# Mutating a nanobody against a hemerythrin-like domain

A methionine near the target's N-terminus lay under three side chains of the starting nanobody, on a mostly helical surface that mixed hydrophobic and polar residues. The target was a hemerythrin-like domain-containing protein from Burkholderiales.

Target sequence: MDISRFMDHHVDILHSIREMRDHSKAGVAEHAGEISRAIMKLRSKVSLHLATENKVMYPAIYALQDPEITKLAHGFQDEMDGLARAFDGFCRRWRQARAVAEDPEGFRNDANTVIKALHQRIQRENMHFYPRLIQAA

Starting nanobody: EVQLVESGGGLVQAGGSLRLSCAASGSISSAKLIGWYRQAPGKQRVVVASILGEDDPAYSNSVKGRFTISRDNAKNTVYLQMNSLKPEDTAVYYCWLIFRSSSFYWGQGTQVTVSS

Predicted starting complex, target first:
């Protein structure tokens, strides 16, 4: 299986996370418009990545009928449901620049939980998942 | 085909430091994911560090804060700086690379032994 598309998605997502974090460091209230736009860009990239994983990557993994890879994939897939719901909630709460500008500390606290979890998930896929997928092919 | 050669292992006392190098026979500038894993005798392989692209390092909990992964594209070399070494870090350490084509390469390993 060609995983290069999924790694490219990860690079794009990390770039959008950095953009959002840079605007937040420069001042959440002053940059609320840029933050809300960066959130919507991040949402689009994450949605594409998850859809491609669910429709292409996971079915191909399960078709291998390899018990060890299947167990690993189930763990990653099950964990993703909770993260996806948390991320969707984050995007809904902060999509409007006014919401961000009116509650900068709420935004920072929420981002430090949800976006950090997303970043850490990407790192676990890079370290523990993708290398095994390439070796199993 | 890219060949990888690890070096820099050896015997060190607990609390000491080592710097592992992984020399590639070709360019690593297009490598998308770079990492190190280790394997102790009779144990499963454990990934300890990775870089996605140029600058997104990640570490396992057991080495976070003590190990640093880096890449030097000009020298076609990947490094693992290991500080505050513990006896449980004793293992053969392997580097690995994944390229845009999803080609996977790994080396022969270098032994790290940490005495108490």
């Amino acid at each position: 299986m060609d995983i290069s598309r999924f790694m490219d998605h990860h690079v794009d997502i990390l770039h959008s996370i950095r953009e959002m974090r840079d605007h937040s460091k420069a001042g959440v209230a002053e940059h609320a418009g840029e933050i809300s736009r960066a959130i919507m860009k991040l949402r689009s990239k994450v949605s594409l990545h998850l859809a491609t994983e669910n429709k292409v990557m996971y079915p191909a993994i399960y078709a291998l009928q390899d018990p060890e890879i299947t167990k690993l994939a189930h763990g990653f897939q099950d964990e993703m449901d909770g993260l996806a719901r948390a991320f969707d909630g984050f995007c809904r709460r902060w999509r409007q620049a006014r919401a961000v500008a009116e509650d900068p500390e709420g935004f920072r606290n929420d981002a430090n939980t949800v976006i950090k979890a997303l970043h850490q998930r990407i790192q676990r896929e890079n370290m523990h998942f993708y290398p095994r997928l390439i070796q199993a092919a | 085909e890219v060949q990888l050669v690890e070096s820099g292992g050896g015997l060190v006392q607990a609390g000491g430091s080592l710097r592992l190098s992984c020399a590639a026979s070709g360019s690593i500038s297009s490598a998308k994911l770079i990492g190190w894993y280790r394997q102790a005798p009779g144990k499963q392989r454990v990934v300890v560090a990775s870089i996605l692209g140029e600058d997104d390092p990640a570490y396992s909990n057991s080495v976070k804060g003590r190990f640093t992964i880096s890449r030097d594209n000009a020298k076609n070399t990947v490094y693992l700086q290991m500080n505050s070494l513990k006896p449980e870090d004793t293992a053969v350490y392997y580097c690995w690379l994944i390229f845009r084509s999803s080609s996977f390469y790994w080396g022969q390993g270098t032994q790290v032994t940490v005495s108490s």

Every structure and binding outcome here was predicted from a modeled interface, not measured. Numbering ran sequentially along each chain, with no antibody scheme, and all mutations were in the binder.

## Round 1: E54G/S101R

Neither E54 in CDR2 nor S101 in CDR3 had a steady target contact. The E54G/S101R variant was predicted to bind more strongly than the starting design and became the parent sequence.

R101 made a backbone hydrogen bond to target S4, and binder S102 gained contacts with target D2 and I134, although binder K32 left target M7. CDR3 may have settled more closely, but an indirect contribution from G54 could not be excluded.

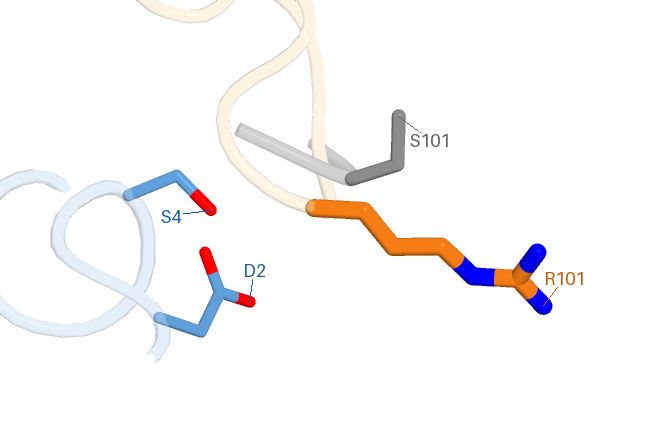
S101R near target D2 and S4, with the old side chain gray, the new one orange and target residues blue. In every panel, a dashed line is a polar contact in that particular model; the text follows the consensus of the predictions, so the two can differ.

## Round 2: Y59H/S102K

Y59 in CDR2 only grazed target M127, while S102 hydrogen-bonded to target D2, I3 and S4 and rested against I134. Predicted binding after Y59H/S102K was reduced, so the parent sequence stayed.

H59 remained peripheral, K102 merely brushed target M1 and A137, and binder R101 lost its bond to target S4. Lysine was probably too long to reproduce serine's close hydrogen bonds.

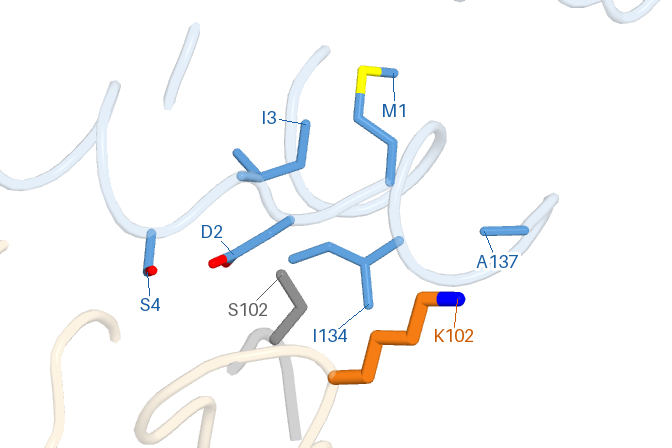
S102K with target M1, D2, I3, S4, I134 and A137.

## Round 3: D56S/F104T

D56 in CDR2 lay against target L14 and hydrogen-bonded to H119, and F104 in CDR3 covered target P131, I134 and Q135. Following D56S/F104T, the binder was expected to bind far less tightly, and the pair was dropped.

No reliable pose emerged. Both side chains had shrunk, so lost packing was a plausible cause.

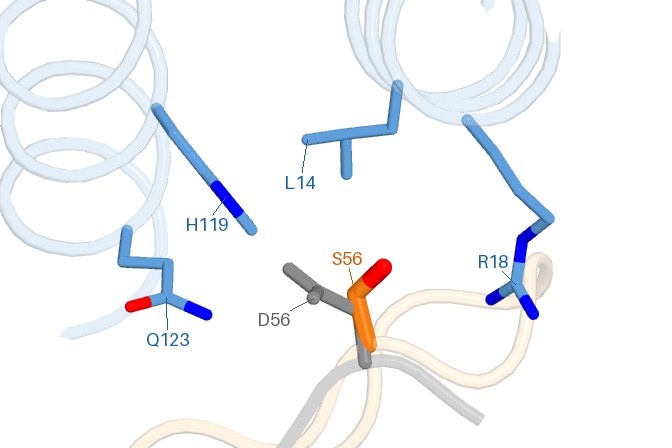
D56S with target L14, R18, H119 and Q123.

## Round 4: L52V/G53E

In CDR2, L52 sat among target M7, H10, V11 and N126, while G53 had no lasting contact. The prediction put L52V/G53E far behind the parent sequence, which was kept.

The variant could not be placed with confidence. Valine may have been too short to span leucine's site, though this round did not separate the two mutations.

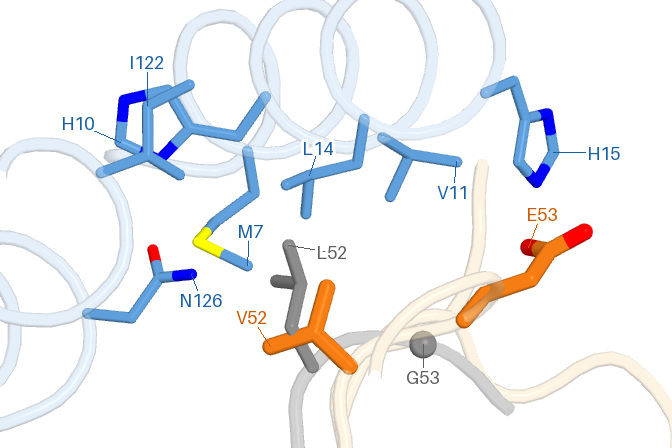
L52V/G53E with target residues including M7, H10, V11 and N126.

## Round 5: D56G/F104L

D56 engaged target L14 and H119, and the F104 ring met target P131, I134 and Q135. The binder bearing D56G/F104L was modeled as sticking much worse than the parent sequence and was set aside.

Its position on the target was uncertain. Leucine kept position 104 hydrophobic, so the cost may have come from losing the ring's shape, the aspartate side chain, or both.

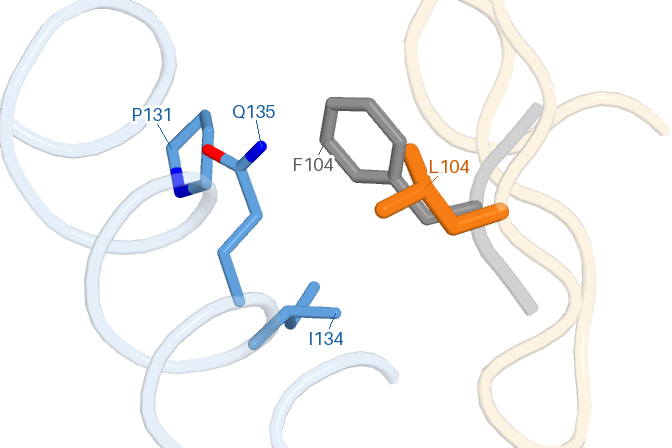
F104L, overlaid on the parent's pose, with target P131, I134 and Q135.

## Round 6: D56E/P57R

D56 hydrogen-bonded to target H119, and its neighbor P57 made a backbone hydrogen bond to target Q123. D56E/P57R was computed to be strongly unfavorable and was not kept.

E56 retained target L14 and H119, adding a salt bridge to R18 and a hydrogen bond to Q123. However, R57 scarcely reached Q123, and binder I98 came off target P131. Losing proline's backbone restraint may have outweighed the added polar contacts.

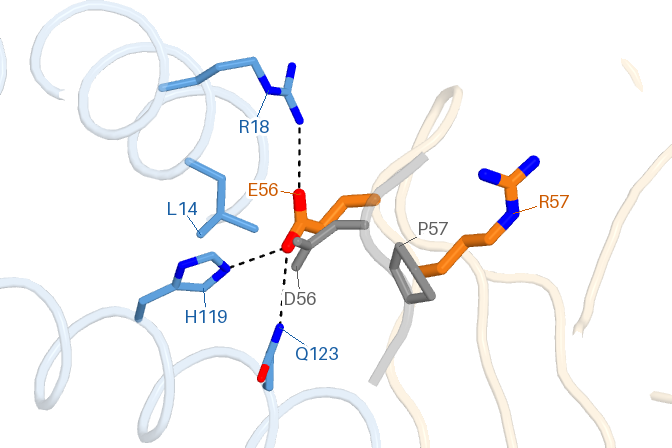
D56E/P57R with target L14, R18, H119 and Q123.

## Round 7: S50A/L52V

S50 in CDR2 skimmed target M127, while L52 bridged target M7, H10, V11 and N126. The S50A/L52V variant was predicted to show much weaker binding than the parent sequence and was discarded.

A50 still skimmed M127, but V52 kept only N126. As in round 4, valine's shorter reach was the likely problem, although a structural role for the serine remained possible.

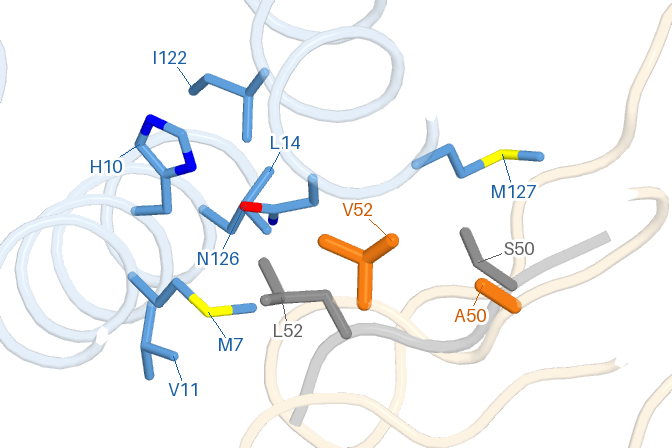
S50A/L52V with target residues including M7, H10, V11, N126 and M127.

## Round 8: A58F/Y59I

A58 in CDR2 nestled against target Q123 and M127, and Y59 lay at the edge of M127. Predicted binding after A58F/Y59I was sharply reduced, leaving the parent sequence in place.

No dependable pose was found. A phenyl ring may have overcrowded a space that suited a methyl group.

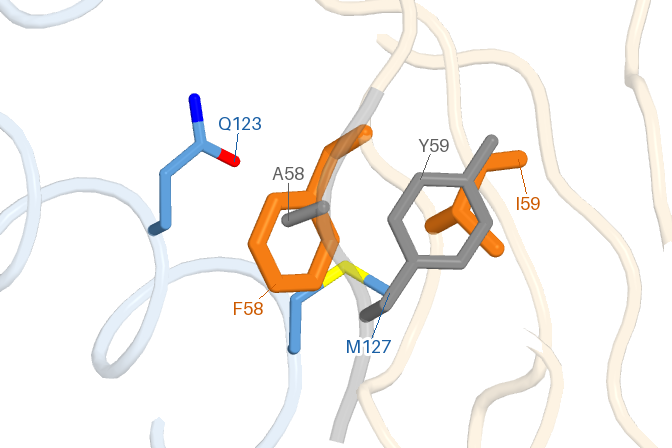
A58F/Y59I with target Q123 and M127.

## Round 9: L52H/F99I/R100S

L52 occupied the patch around target M7 and V11, while F99 and R100 in CDR3 lightly touched target S4. Following L52H/F99I/R100S, the binder was expected to hold the target far less tightly and was not carried forward.

H52 shifted to target Q123, N126 and M127, hydrogen-bonding to N126, and I99 and S100 made no steady contact. Binder K32 regained target M7, but binder A58 lost M127, and binder W96 and I98 lost P131. The more polar histidine may have displaced the interface, or the CDR3 changes may have reshaped that loop.

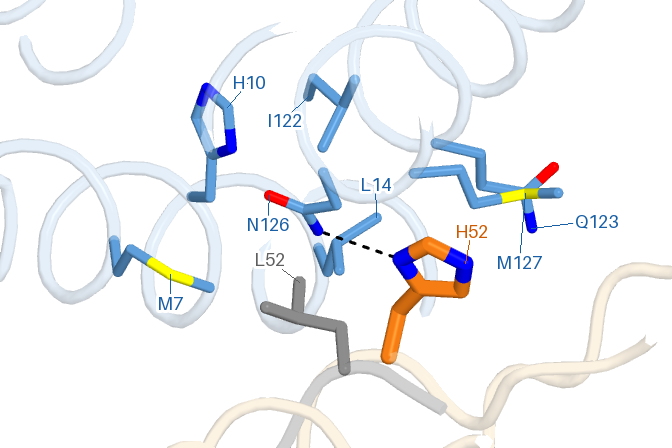
L52H with target residues including M7, H10, Q123, N126 and M127.

## Round 10: R101S/F104Y

R101 had a backbone hydrogen bond to target S4, and F104 lay across target P131, I134 and Q135. If tested, R101S/F104Y was expected to come out far behind the parent sequence, which was retained.

Y104 hydrogen-bonded to Q135 but no longer covered P131. S101 made no steady contact, and binder S102 lost part of its hold on target D2, S4 and I134. This largely undid the contact changes of round 1, suggesting that R101 supported the loop, though tyrosine may also have contributed to the loss.

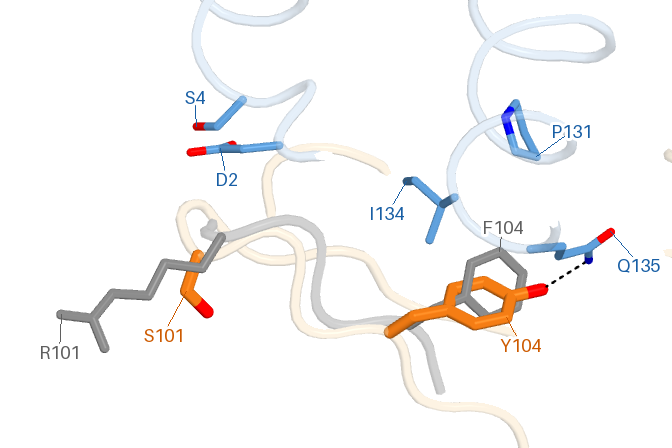
R101S/F104Y with target D2, S4, P131, I134 and Q135.

## Round 11: K32R/Y59L/S102R

K32 in CDR1 touched target S4 and formed a salt bridge with D8, Y59 grazed target M127, and S102 bonded to the target's N-terminus. The binder bearing K32R/Y59L/S102R was predicted to stick much worse than the parent sequence and was dropped.

R32 kept the salt bridge and met target M7, while L59 stayed marginal. R102 only leaned on target D2. As in round 2, a long cationic side chain had replaced serine's hydrogen bonds, which probably explained part of the decline.

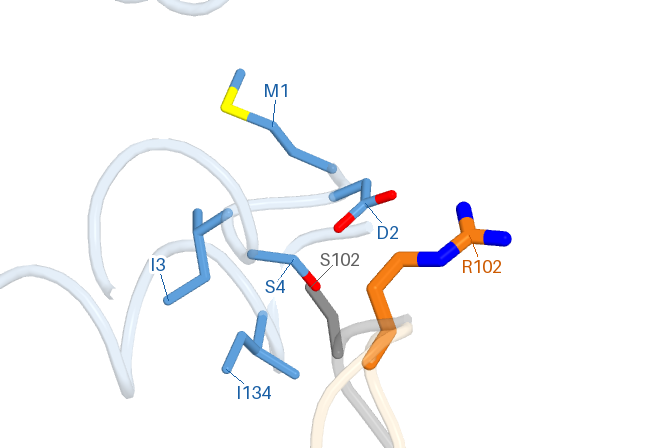
S102R with target M1, D2, I3, S4 and I134.

## Round 12: L33Q/G53K

L33 in CDR1 pressed against target M7 and N126, and G53 had no stable partner. L33Q/G53K was computed to be highly unfavorable, so the parent sequence stood.

The pose was unresolved. A polar amide may have suited the methionine poorly, but lysine's share of the effect was unknown.

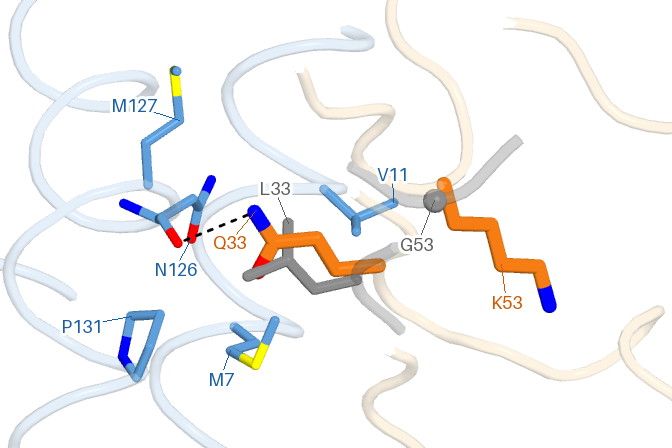
L33Q/G53K with target M7, V11, N126, M127 and P131.

## Round 13: L52Y/D56W/A58L

L52 contacted the target's M7 patch, D56 its L14 and H119, and A58 its Q123 and M127. The L52Y/D56W/A58L variant was predicted to show far weaker binding than the parent sequence and was set aside.

No trustworthy contacts could be assigned. Enlarging three CDR2 side chains together may have prevented the loop from seating.

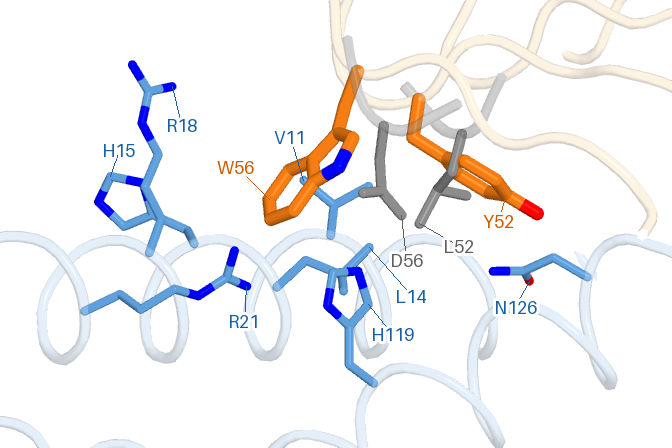
L52Y/D56W with target residues including V11, L14, H15, R18, H119 and N126.

## Round 14: D56F/A58G/S102N

D56 met target L14 and H119, A58 met target Q123 and M127, and S102 bonded to target D2, I3 and S4. Predicted binding after D56F/A58G/S102N was improved, and this became the parent sequence.

F56 spread over target V11, L14, H15 and R18, while G58 kept only faint contact. N102 hydrogen-bonded to the backbone of target M1 and I3 and packed against D2, I3 and I134. Binder R101 lost its bond to target S4. Broader packing at 56 and a compact amide at 102 were both plausible contributors, but neither was isolated.

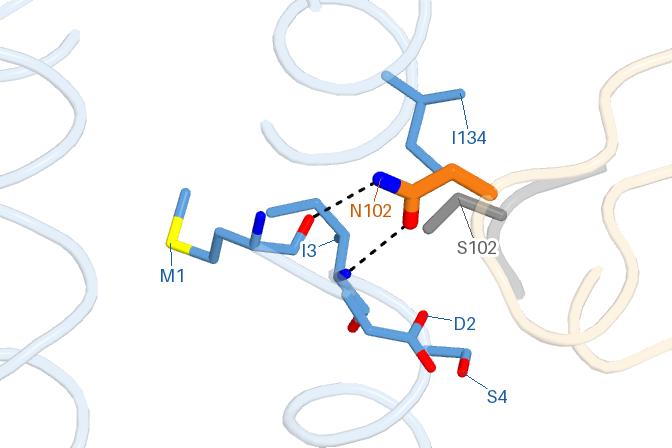
S102N with target M1, D2, I3, S4 and I134.

## Round 15: N102V/F104V

N102 held the target's N-terminal backbone, and F104 rested on target I134 and Q135. Following N102V/F104V, the binder was expected to bind much less tightly, and the parent sequence was kept.

V102 only brushed I134, V104 had no steady contact, and binder R101 lost a backbone hydrogen bond to target D2. Valine offered neither side-chain hydrogen bonds nor a ring's reach, which probably loosened CDR3.

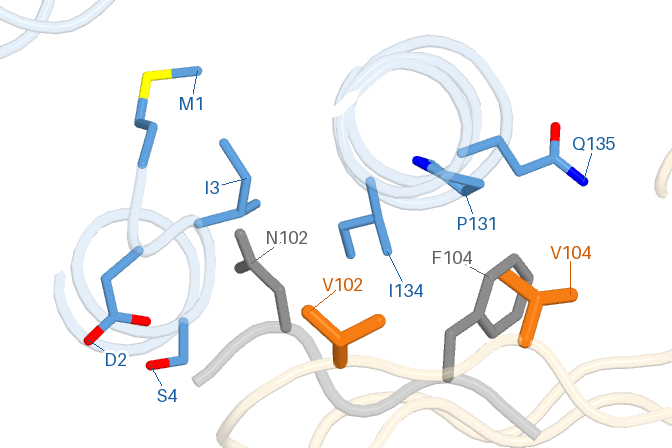
N102V/F104V with target residues including M1, D2, I3, I134 and Q135.

## Round 16: G53E/S103R

G53 lightly touched target V11, and S103 in CDR3 had no steady contact. The prediction put G53E/S103R ahead of the parent sequence, and both mutations were kept.

R103 made no steady contact either, and E53 sat near the like-charged target D8, so their own contacts did not explain the gain. Binder R100 formed a salt bridge with D8, a possible indirect benefit, while binder L52 and N102 lost packing on target N126 and I3, respectively.

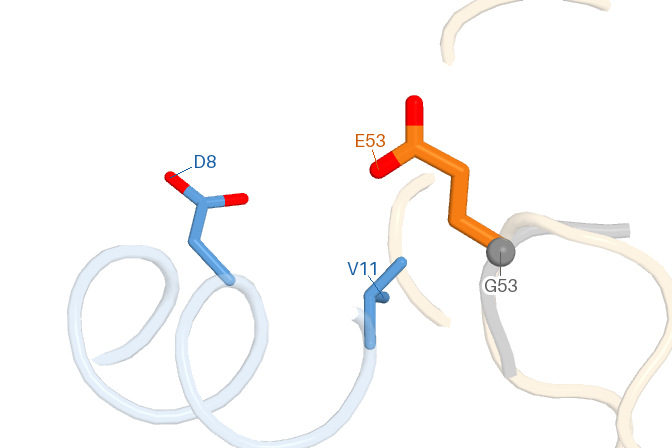
G53E with target D8 and V11.

## G53E/E54G/D56F/A58G/S101R/S102N/S103R

The best design combined rounds 1, 14 and 16. It had a confidently modeled interface and was predicted to bind far better than the starting nanobody.

Final sequence: EVQLVESGGGLVQAGGSLRLSCAASGSISSAKLIGWYRQAPGKQRVVVASILEGDFPGYSNSVKGRFTISRDNAKNTVYLQMNSLKPEDTAVYYCWLIFRRNRFYWGQGTQVTVSS

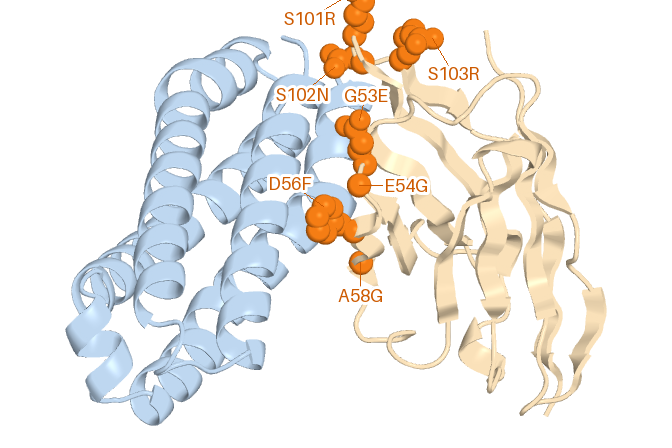
The final complex, with the target pale blue, the binder pale orange and side chains that differ from the start as orange spheres.

## What the predictions favored

The predictions favored hydrophobic cover on the target's helices: binder L33, L52 and I98 around target M7, and binder W96, I98 and F104 over the target's P131 and I134 patch. Every variant replacing L33, L52 or F104 fared much worse, even with similar side chains, though always alongside other mutations. Phenylalanine at binder position 56 suited target L14 and H15, in a design with glycine at 58.

At the polar edge, they favored a compact hydrogen-bonding residue, serine or asparagine, at binder position 102 against the target's N-terminus, with arginine beside it at 101. Binder K32 and R100 supplied positive charge for target D8.

The changes to avoid, as far as combined mutations could show, were lysine, arginine or valine at 102, bulk at 58 and loss of P57. Added hydrogen bonds did not rescue predicted binding in variants that also lost packing on target P131.